# Minibinder variants against nitrogen regulatory protein PII

Target, nitrogen regulatory protein PII: MKQIIAIIQPHRLDAVEHALQSLSHLPGFTLFQVRGHARGRGVGHLFAADEWNPDMHEHTALLMFCSDDIAQEVVEAIRSASHTGNTGDGLIAVSTVDDIVRIQSGERGNAAL

Starting binder: SIGMAFALFDGKVEVSVLYRDEAGKFTNYHKTVPSTARSEEEVHAELRALALEVIARFEADTGHRLEADLDSSRLRDGRHSIEPRIVN

Predicted structure:
């Protein structure tokens, strides 16, 4: 089982949702509004005013859980839909999840998906 | 599968055609330009014109034809999407 978290530009959300909806067995996902800070550029780098504005780094986080076999298909859907080629396109992290429990039923693992 | 997305953000307009072929490969045809619009109606006109450019790129690249209702768009929070139809 995989956890997928994607940090994307907010204006790309509709395109990402369309890409995800094209998948034949997409599990549910959760959206968060987040604020991000650009990663450092190294010692001695001076940020331009438009590179360093913590209130202007608004992003959308997408969180989902899926089976191992669809994880790459999900990643490609999100990446393709959110790509502009510019700085700030975001990132996608994939991690292994040991167990998932559906709160309502107590179902575990892939059955909880 | 095929979807179209429209955005107004940071003084710019953007259109995307997101295509998934039968092999499952995604291609994102998109363009973003500065907006000079001073009304919602001018924004919609800019988006319609930009949509025709992006559709043309999709059609030239794939050989498919795309039917889209470009007159029914209404932005919410600077975004809108539609499901156009591929017609061969």
């Amino acid at each position: 089982m995989k956890q997928i978290i994607a940090i994307i530009q907010p204006h790309r959300l509709d395109a990402v949702e369309h890409a995800l909806q094209s998948l034949s067995h997409l599990p549910g996902f959760t959206l968060f509004q987040v604020r991000g800070h650009a990663r450092g550029r190294g010692v001695g780098h001076l940020f331009a005013a438009d590179e360093w504005n913590p209130d202007m780094h608004e992003h959308t986080a997408l969180l989902m859980f899926c089976s191992d076999d669809i994880a790459q298909e999900v990643v490609e859907a999100i990446r393709s839909a959110s790509h502009t080629g510019n700085t700030g396109d975001g990132l996608i992290a994939v991690s292994t999840v040991d167990d998932i429990v559906r709160i309502q039923s107590g179902e575990r693992g892939n059955a909880a998906l | 599968s095929i979807g179209m997305a429209f955005a107004l953000f940071d003084g710019k307009v953007e259109v995307s055609v997101l295509y998934r072929d039968e092999a499952g490969k995604f291609t994102n045809y998109h363009k973003t330009v500065p907006s000079t619009a001073r009304s919602e109606e001018e924004v919609h006109a800019e988006l319609r014109a930009l949509a025709l450019e992006v559709i043309a790129r999709f059609e030239a690249d794939t050989g498919h034809r795309l039917e889209a209702d470009l007159d029914s768009s209404r932005l919410r929070d600077g975004r809108h999407s539609i499901e156009p139809r591929i017609v061969n």

All structures were generated by a model and all effects on binding were predicted from them, so nothing here was measured.

## The edge of the sheet near target His11 and Thr84

The first mutant combined Phe9Asp with His44Arg and scored far below the starting design. Binder Phe9, on the first strand, had rested against target His11, while binder His44 sat on a helix with no lasting contact to the target. The mutant could not be placed on the target with confidence. Trading an aromatic ring for a small, charged carboxylate at the interface was the likelier cause, although the changes were not tested separately.

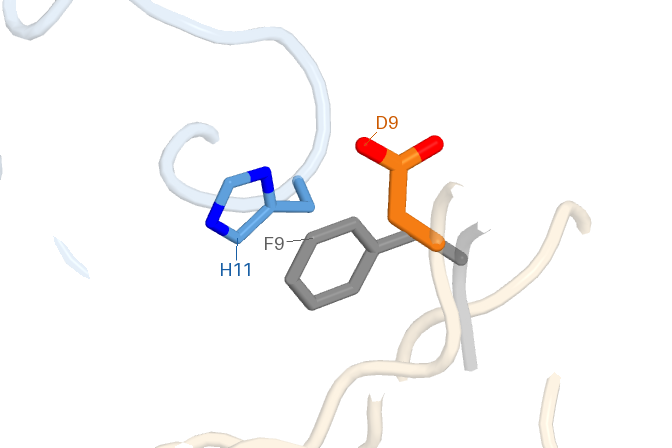
Phe9Asp beside target His11, with the old side chain in gray, the new one in orange and the target in blue. In every panel, a dashed line is a polar contact in that particular model; the text follows the consensus of the predictions, so the two can differ.

His30Ile, on the binder's third strand, gave stronger predicted binding and became the working design. Both the histidine and the isoleucine lay against target Thr84, in a loop. A branched hydrocarbon may have suited the threonine's methyl group better than a polar imidazole did. Elsewhere, binder Leu18 gained contact with target Ser80, and binder Ala5 eased away from target Ala15.

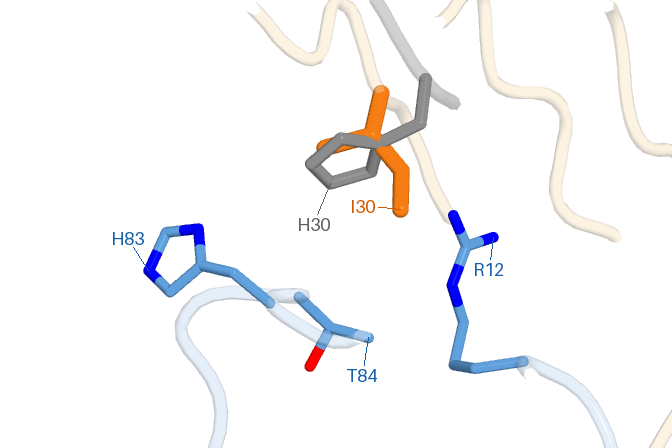
His30Ile with target Arg12, His83 and Thr84.

With Ile2Tyr and Glu14Thr together, predicted affinity was far lower than for the working design. The backbone of binder Ile2 had formed a hydrogen bond with target His18. Binder Glu14, on the second strand, had made a hydrogen bond to target His11 and a salt bridge with target Arg12. No reliable pose emerged for the mutant, but a short, neutral threonine could not have replaced that charge pairing.

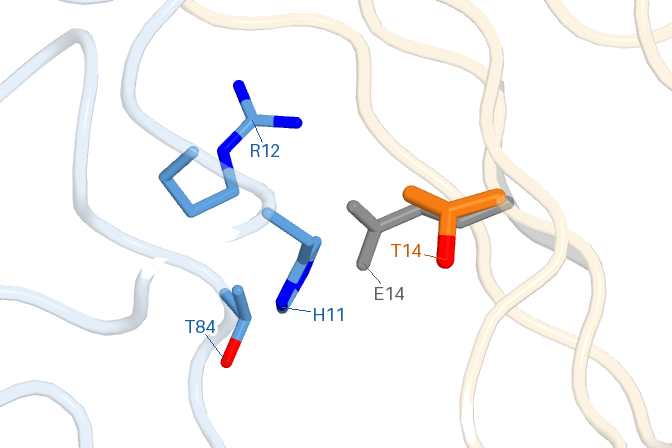
Glu14Thr, with the mutant laid onto the earlier design's pose, near target His11, Arg12 and Thr84.

Phe9Pro, made alone, underperformed the working design in silico. The proline still touched target His11, so simply keeping that contact was not enough. Proline offers much less surface than a phenyl ring and lacks the backbone amide hydrogen used in strand pairing, and either difference could have mattered.

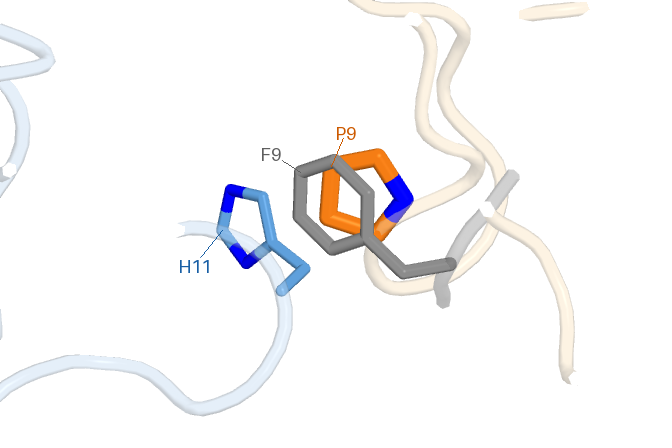
Phe9Pro next to target His11.

Glu14Thr by itself weakened predicted binding. The threonine only grazed target His11 and Arg12, and the hydrogen bond and salt bridge were gone. New contacts from binder Ala5 to target Ala15, binder Phe9 to target Pro10 and the backbone of binder His80 to target Asp14 did not make up the difference. The glutamate's reach and charge therefore appeared useful. The loss was smaller than when Ile2Tyr accompanied it, suggesting that the tyrosine had added a cost in that pairing.

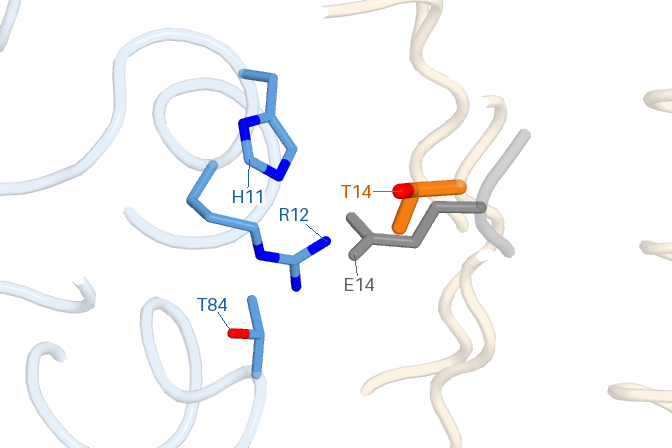
Glu14Thr facing target His11, Arg12 and Thr84.

## The sheet face against the target's helices and loops

A mutant carrying Ser16Asp and Phe26Ile scored far below the working design. Binder Ser16 had been hydrogen-bonded to target Arg12, and binder Phe26, on the third strand, had covered a patch made of target Ala19, Leu23, Glu76, Ala77 and Ser80. An aspartate might seem a natural partner for arginine, but the mutant had no dependable placement in which to examine that. Isoleucine may have been too short to span the patch, though either change could have caused the drop.

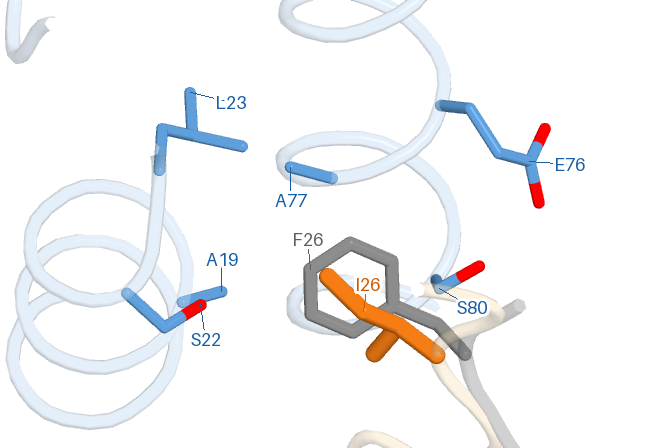
Phe26Ile among target Ala19, Ser22, Leu23, Glu76, Ala77 and Ser80.

Ser1Gly, Phe9Tyr and Ile82Ser together lowered predicted affinity. Binder Tyr9 stayed against target His11, and it added a hydrogen bond to target Asn86. Glycine gave up the faint contact between binder Ser1 and target Ser22, while binder position 82 had no steady partner on the target before or after. The extra hydrogen bond thus brought no net gain, and the contacts did not show which change was responsible.

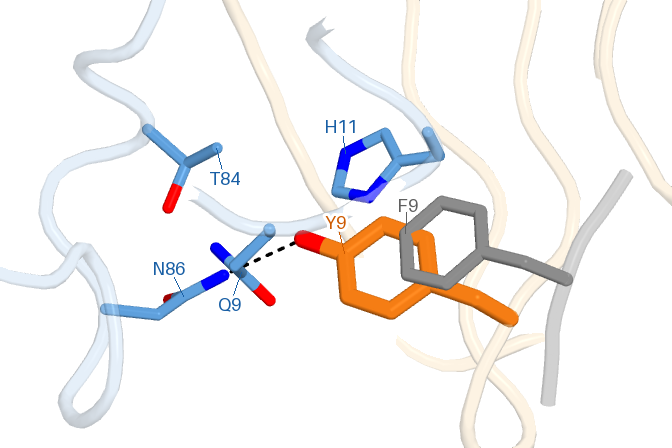
Phe9Tyr with target Gln9, His11, Thr84 and Asn86.

The combination of Glu14Gly, Arg20Leu and His80Lys made predicted binding much weaker. Binder Arg20 had formed a salt bridge with target Glu73 and a hydrogen bond to the backbone of target Ser22, neither of which a leucine side chain can make. Glycine removed the binder's carboxylate at target His11 and Arg12, whereas binder His80 had only brushed target Asp14. Losing charge pairs at both ends of the second strand plausibly explained why no convincing complex was modelled.

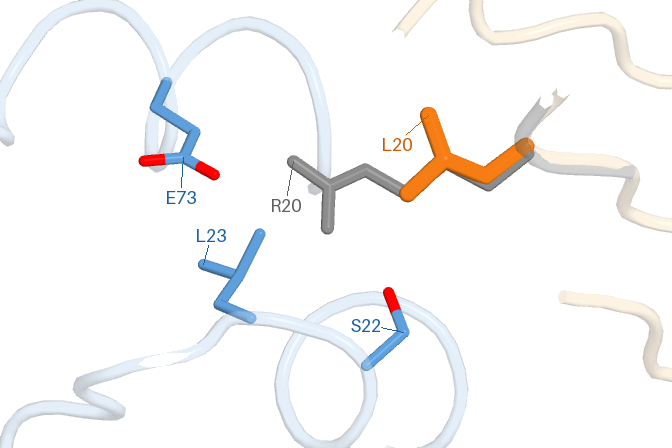
Arg20Leu, with the mutant superimposed on the earlier design's pose, beside target Ser22, Leu23 and Glu73.

Ala7Asp paired with Arg79Lys underperformed in silico. Binder Asp7 touched target His11 as the alanine had. Binder Arg79, on the fifth strand, had lain against target Asp14 and formed a salt bridge with it, but lysine hardly reached that residue despite carrying the same charge. The backbone bond from binder Ile2 to target His18 also disappeared, as did contact between binder Leu18 and target Ala19. Arginine's longer reach may have mattered, although the new aspartate could also have been unfavorable.

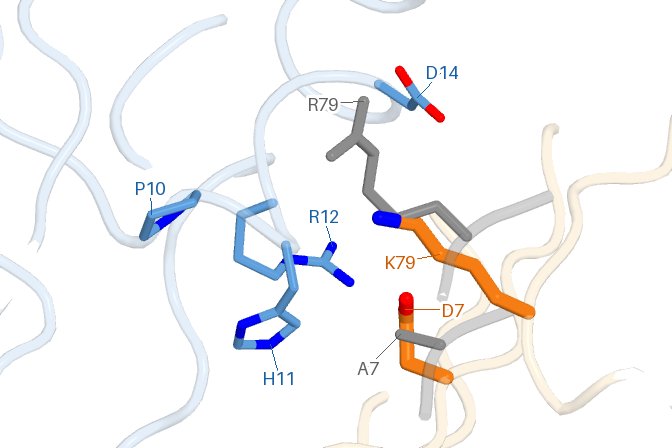
Arg79Lys and Ala7Asp around target Pro10, His11, Arg12 and Asp14.

After Ser1Asn, Phe9Leu and Ile30Asn were introduced together, predicted affinity was far lower. Binder Ser1 had made only marginal contact with target Ser22, but the other changes removed the ring beside target His11 and put a polar amide in place of the hydrocarbon on target Thr84. Poorer packing along this edge was a reasonable inference, though the mutant's pose was too uncertain to confirm it.

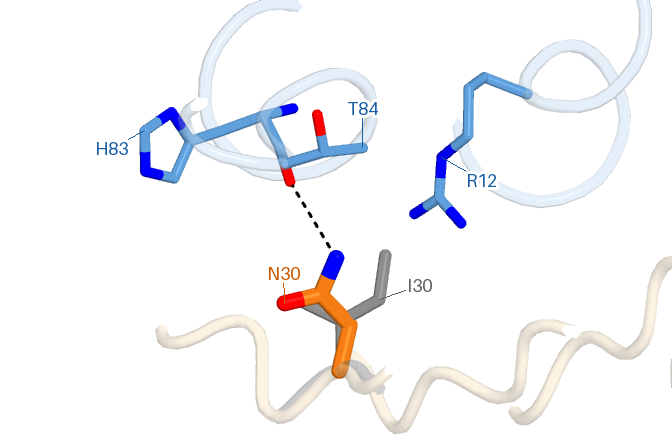
Ile30Asn near target Arg12, His83 and Thr84.

Phe9Pro with Asn28Ser scored below the working design. The proline again touched target His11. Binder Asn28 had made hydrogen bonds to the backbone of target Ser80 and His83, whereas the shorter serine merely skimmed Ser80. Binder Ala5 gained contact with target Ala15. Since Phe9Pro had also scored lower alone, the cost of losing the asparagine's bonds remained unclear.

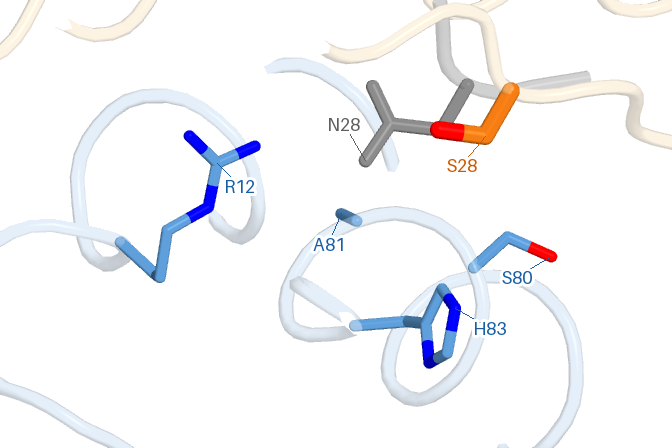
Asn28Ser with target Arg12, Ser80, Ala81 and His83.

## The surface around target Asp14, Ala15 and His18

The mutant with Ser1Lys, Ala5Trp and Ser81Lys outperformed the working design in silico, and all three changes were carried forward. Binder Ala5 had scarcely reached target Ala15, while tryptophan spread across target Asp14, Ala15 and His18. Binder Lys1 settled against target His18 and Ser22, and binder position 81 exchanged its packing on target Asp14 for a light touch on His18. The gain came despite loss of the binder's Ile2 backbone bond to target His18 and its Arg79 salt bridge with target Asp14. Covering the helix surface with a large ring was a plausible reason, but that change was not isolated.

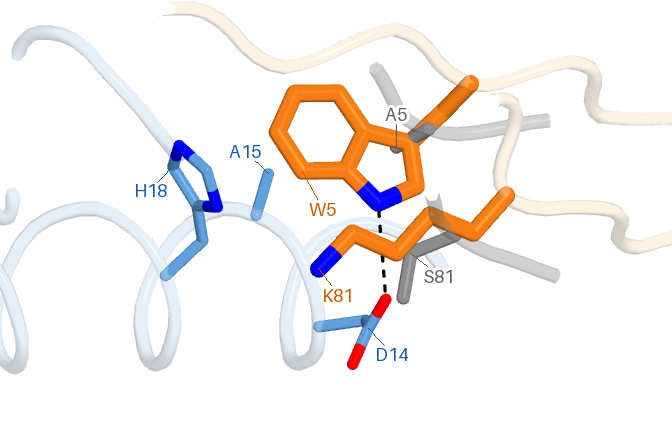
Ala5Trp and Ser81Lys against target Asp14, Ala15 and His18.

Trp5Ala, Glu41Ala and Arg79Ser together left predicted binding far weaker than that of the new working design. Alanine withdrew the ring from target Asp14, Ala15 and His18, and serine replaced the long side chain that had leaned on target His11. Binder Glu41, on the helix, had no persistent target contact. No trustworthy pose was found. Earlier designs had docked with Ala5, so that reversal alone was probably not the whole explanation.

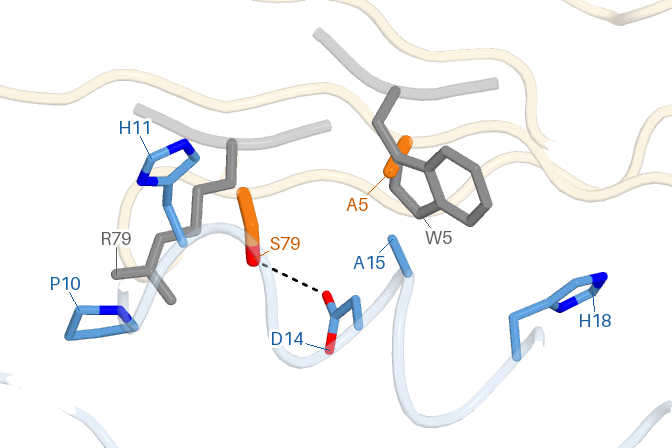
Arg79Ser and Trp5Ala with target Pro10, His11, Asp14, Ala15 and His18.

Lys1Ser with Trp5Phe raised predicted affinity, and this mutant became the working design. Binder Phe5 covered target Asp14, Ala15 and His18 as tryptophan had, while the restored Ser1 only brushed target His18 and Ser22. Binder Leu18 gained contact with target Ala15 and lost it with target Ser80. The smaller ring may have fitted the helix more comfortably, although its effect could not be separated from removal of the lysine.

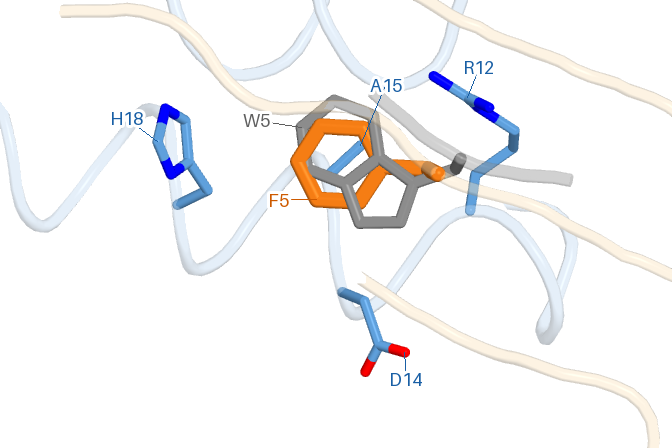
Trp5Phe beside target Arg12, Asp14, Ala15 and His18.

## Contacts of the binder's first and third strands

Phe9Gly combined with Phe26Ile underperformed by a wide margin in silico. Glycine left no steady contact with target His11. Binder Ile26 still met target Ala77 and Ser80 but no longer reached Ala19 or Leu23, so it failed to bridge the target's helices as phenylalanine had. A new hydrogen bond from binder Arg20 to target Ser22 did not compensate for what was probably a substantial loss of packing.

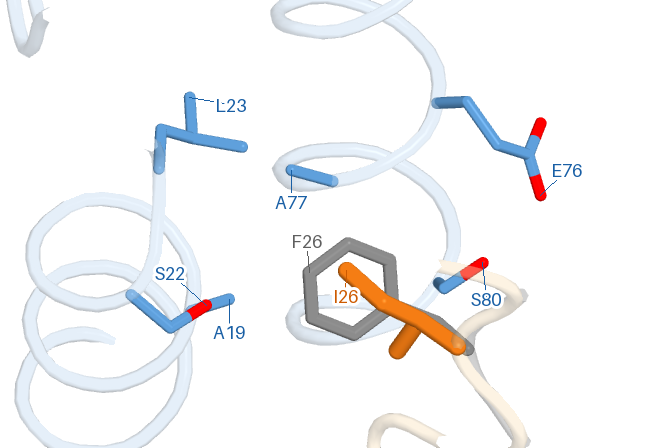
Phe26Ile with target Ala19, Ser22, Leu23, Glu76, Ala77 and Ser80.

The single change Asn28His scored far below the working design. Histidine kept the hydrogen bonds to the backbone of target Ser80 and His83 and added another to target Arg12. However, binder Leu18 lost contact with target Ala15, and binder Arg79 with target His11. The bulkier ring may have altered how the sheet sat, but the contacts did not readily explain so large a drop.

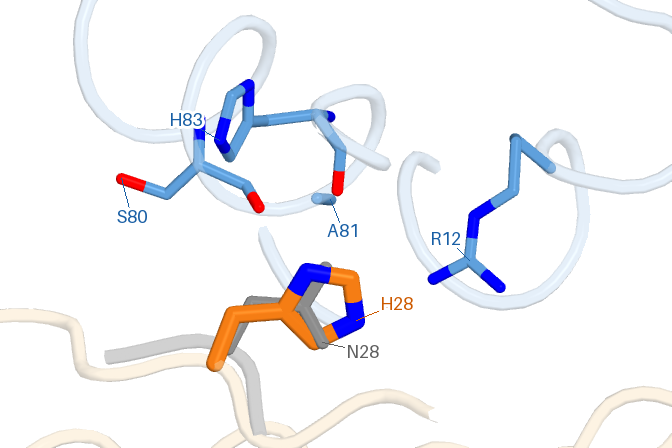
Asn28His among target Arg12, Ser80, Ala81 and His83.

Phe5Tyr gave weaker predicted binding. Tyrosine still lay across target Asp14, Ala15 and His18 and formed a hydrogen bond with His18, while binder Leu18 lost contact with target Ala19. The new bond may not have repaid the cost of stripping water from the hydroxyl and disturbing nearby packing.

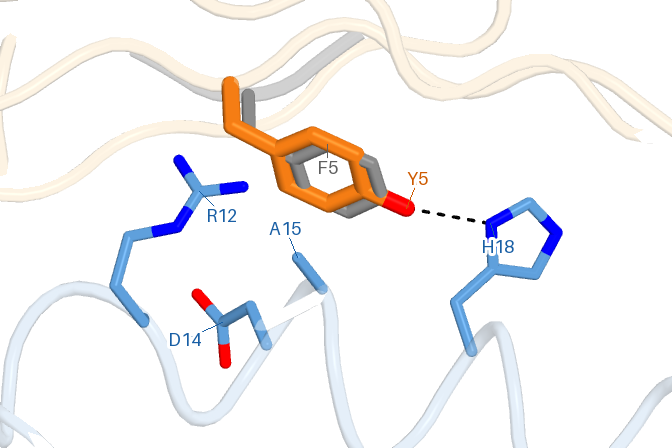
Phe5Tyr next to target Arg12, Asp14, Ala15 and His18.

## The interface as a whole

The best design overall was the one reached with Lys1Ser and Trp5Phe. It differed from the start by Ala5Phe, His30Ile and Ser81Lys, scored far above it, and had a confidently predicted interface.

Final binder: SIGMFFALFDGKVEVSVLYRDEAGKFTNYIKTVPSTARSEEEVHAELRALALEVIARFEADTGHRLEADLDSSRLRDGRHKIEPRIVN

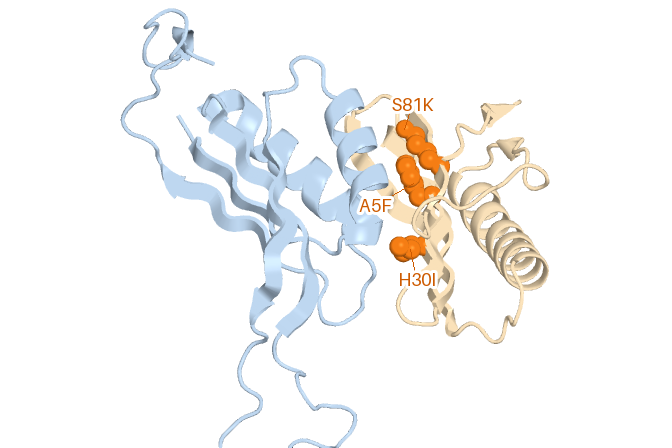
The whole final complex, with the target in pale blue, the binder in pale orange and the side chains that differ from the start as orange spheres.

The predictions favored a sheet presenting phenylalanine at binder position 5 against target Asp14, Ala15 and His18, at position 9 against target His11, and at position 26 across target Ala19, Leu23, Ala77 and Ser80. The evidence for Phe26 came only from combined changes. Aliphatic binder side chains completed the packing, with Ala7 on target His11, Leu18 on target Ala15, Ala19 and Ala81, and Ile30 on target Thr84.

Among polar groups, the predictions favored binder Glu14 for target His11 and Arg12, and the compact amide of binder Asn28 for the backbone of target Ser80 and His83. The best design also paired binder Ser16 with target Arg12, binder Arg20 with target Ser22 and Glu73, and binder Arg79 with target His11 and Asp14, though none of these three was varied alone. The predictions argued against proline at binder position 9, stripping away the aromatic rings and shortening the salt-bridge partners. They also disfavored binder Tyr5 and His28, each of which gained a hydrogen bond while packing was lost elsewhere.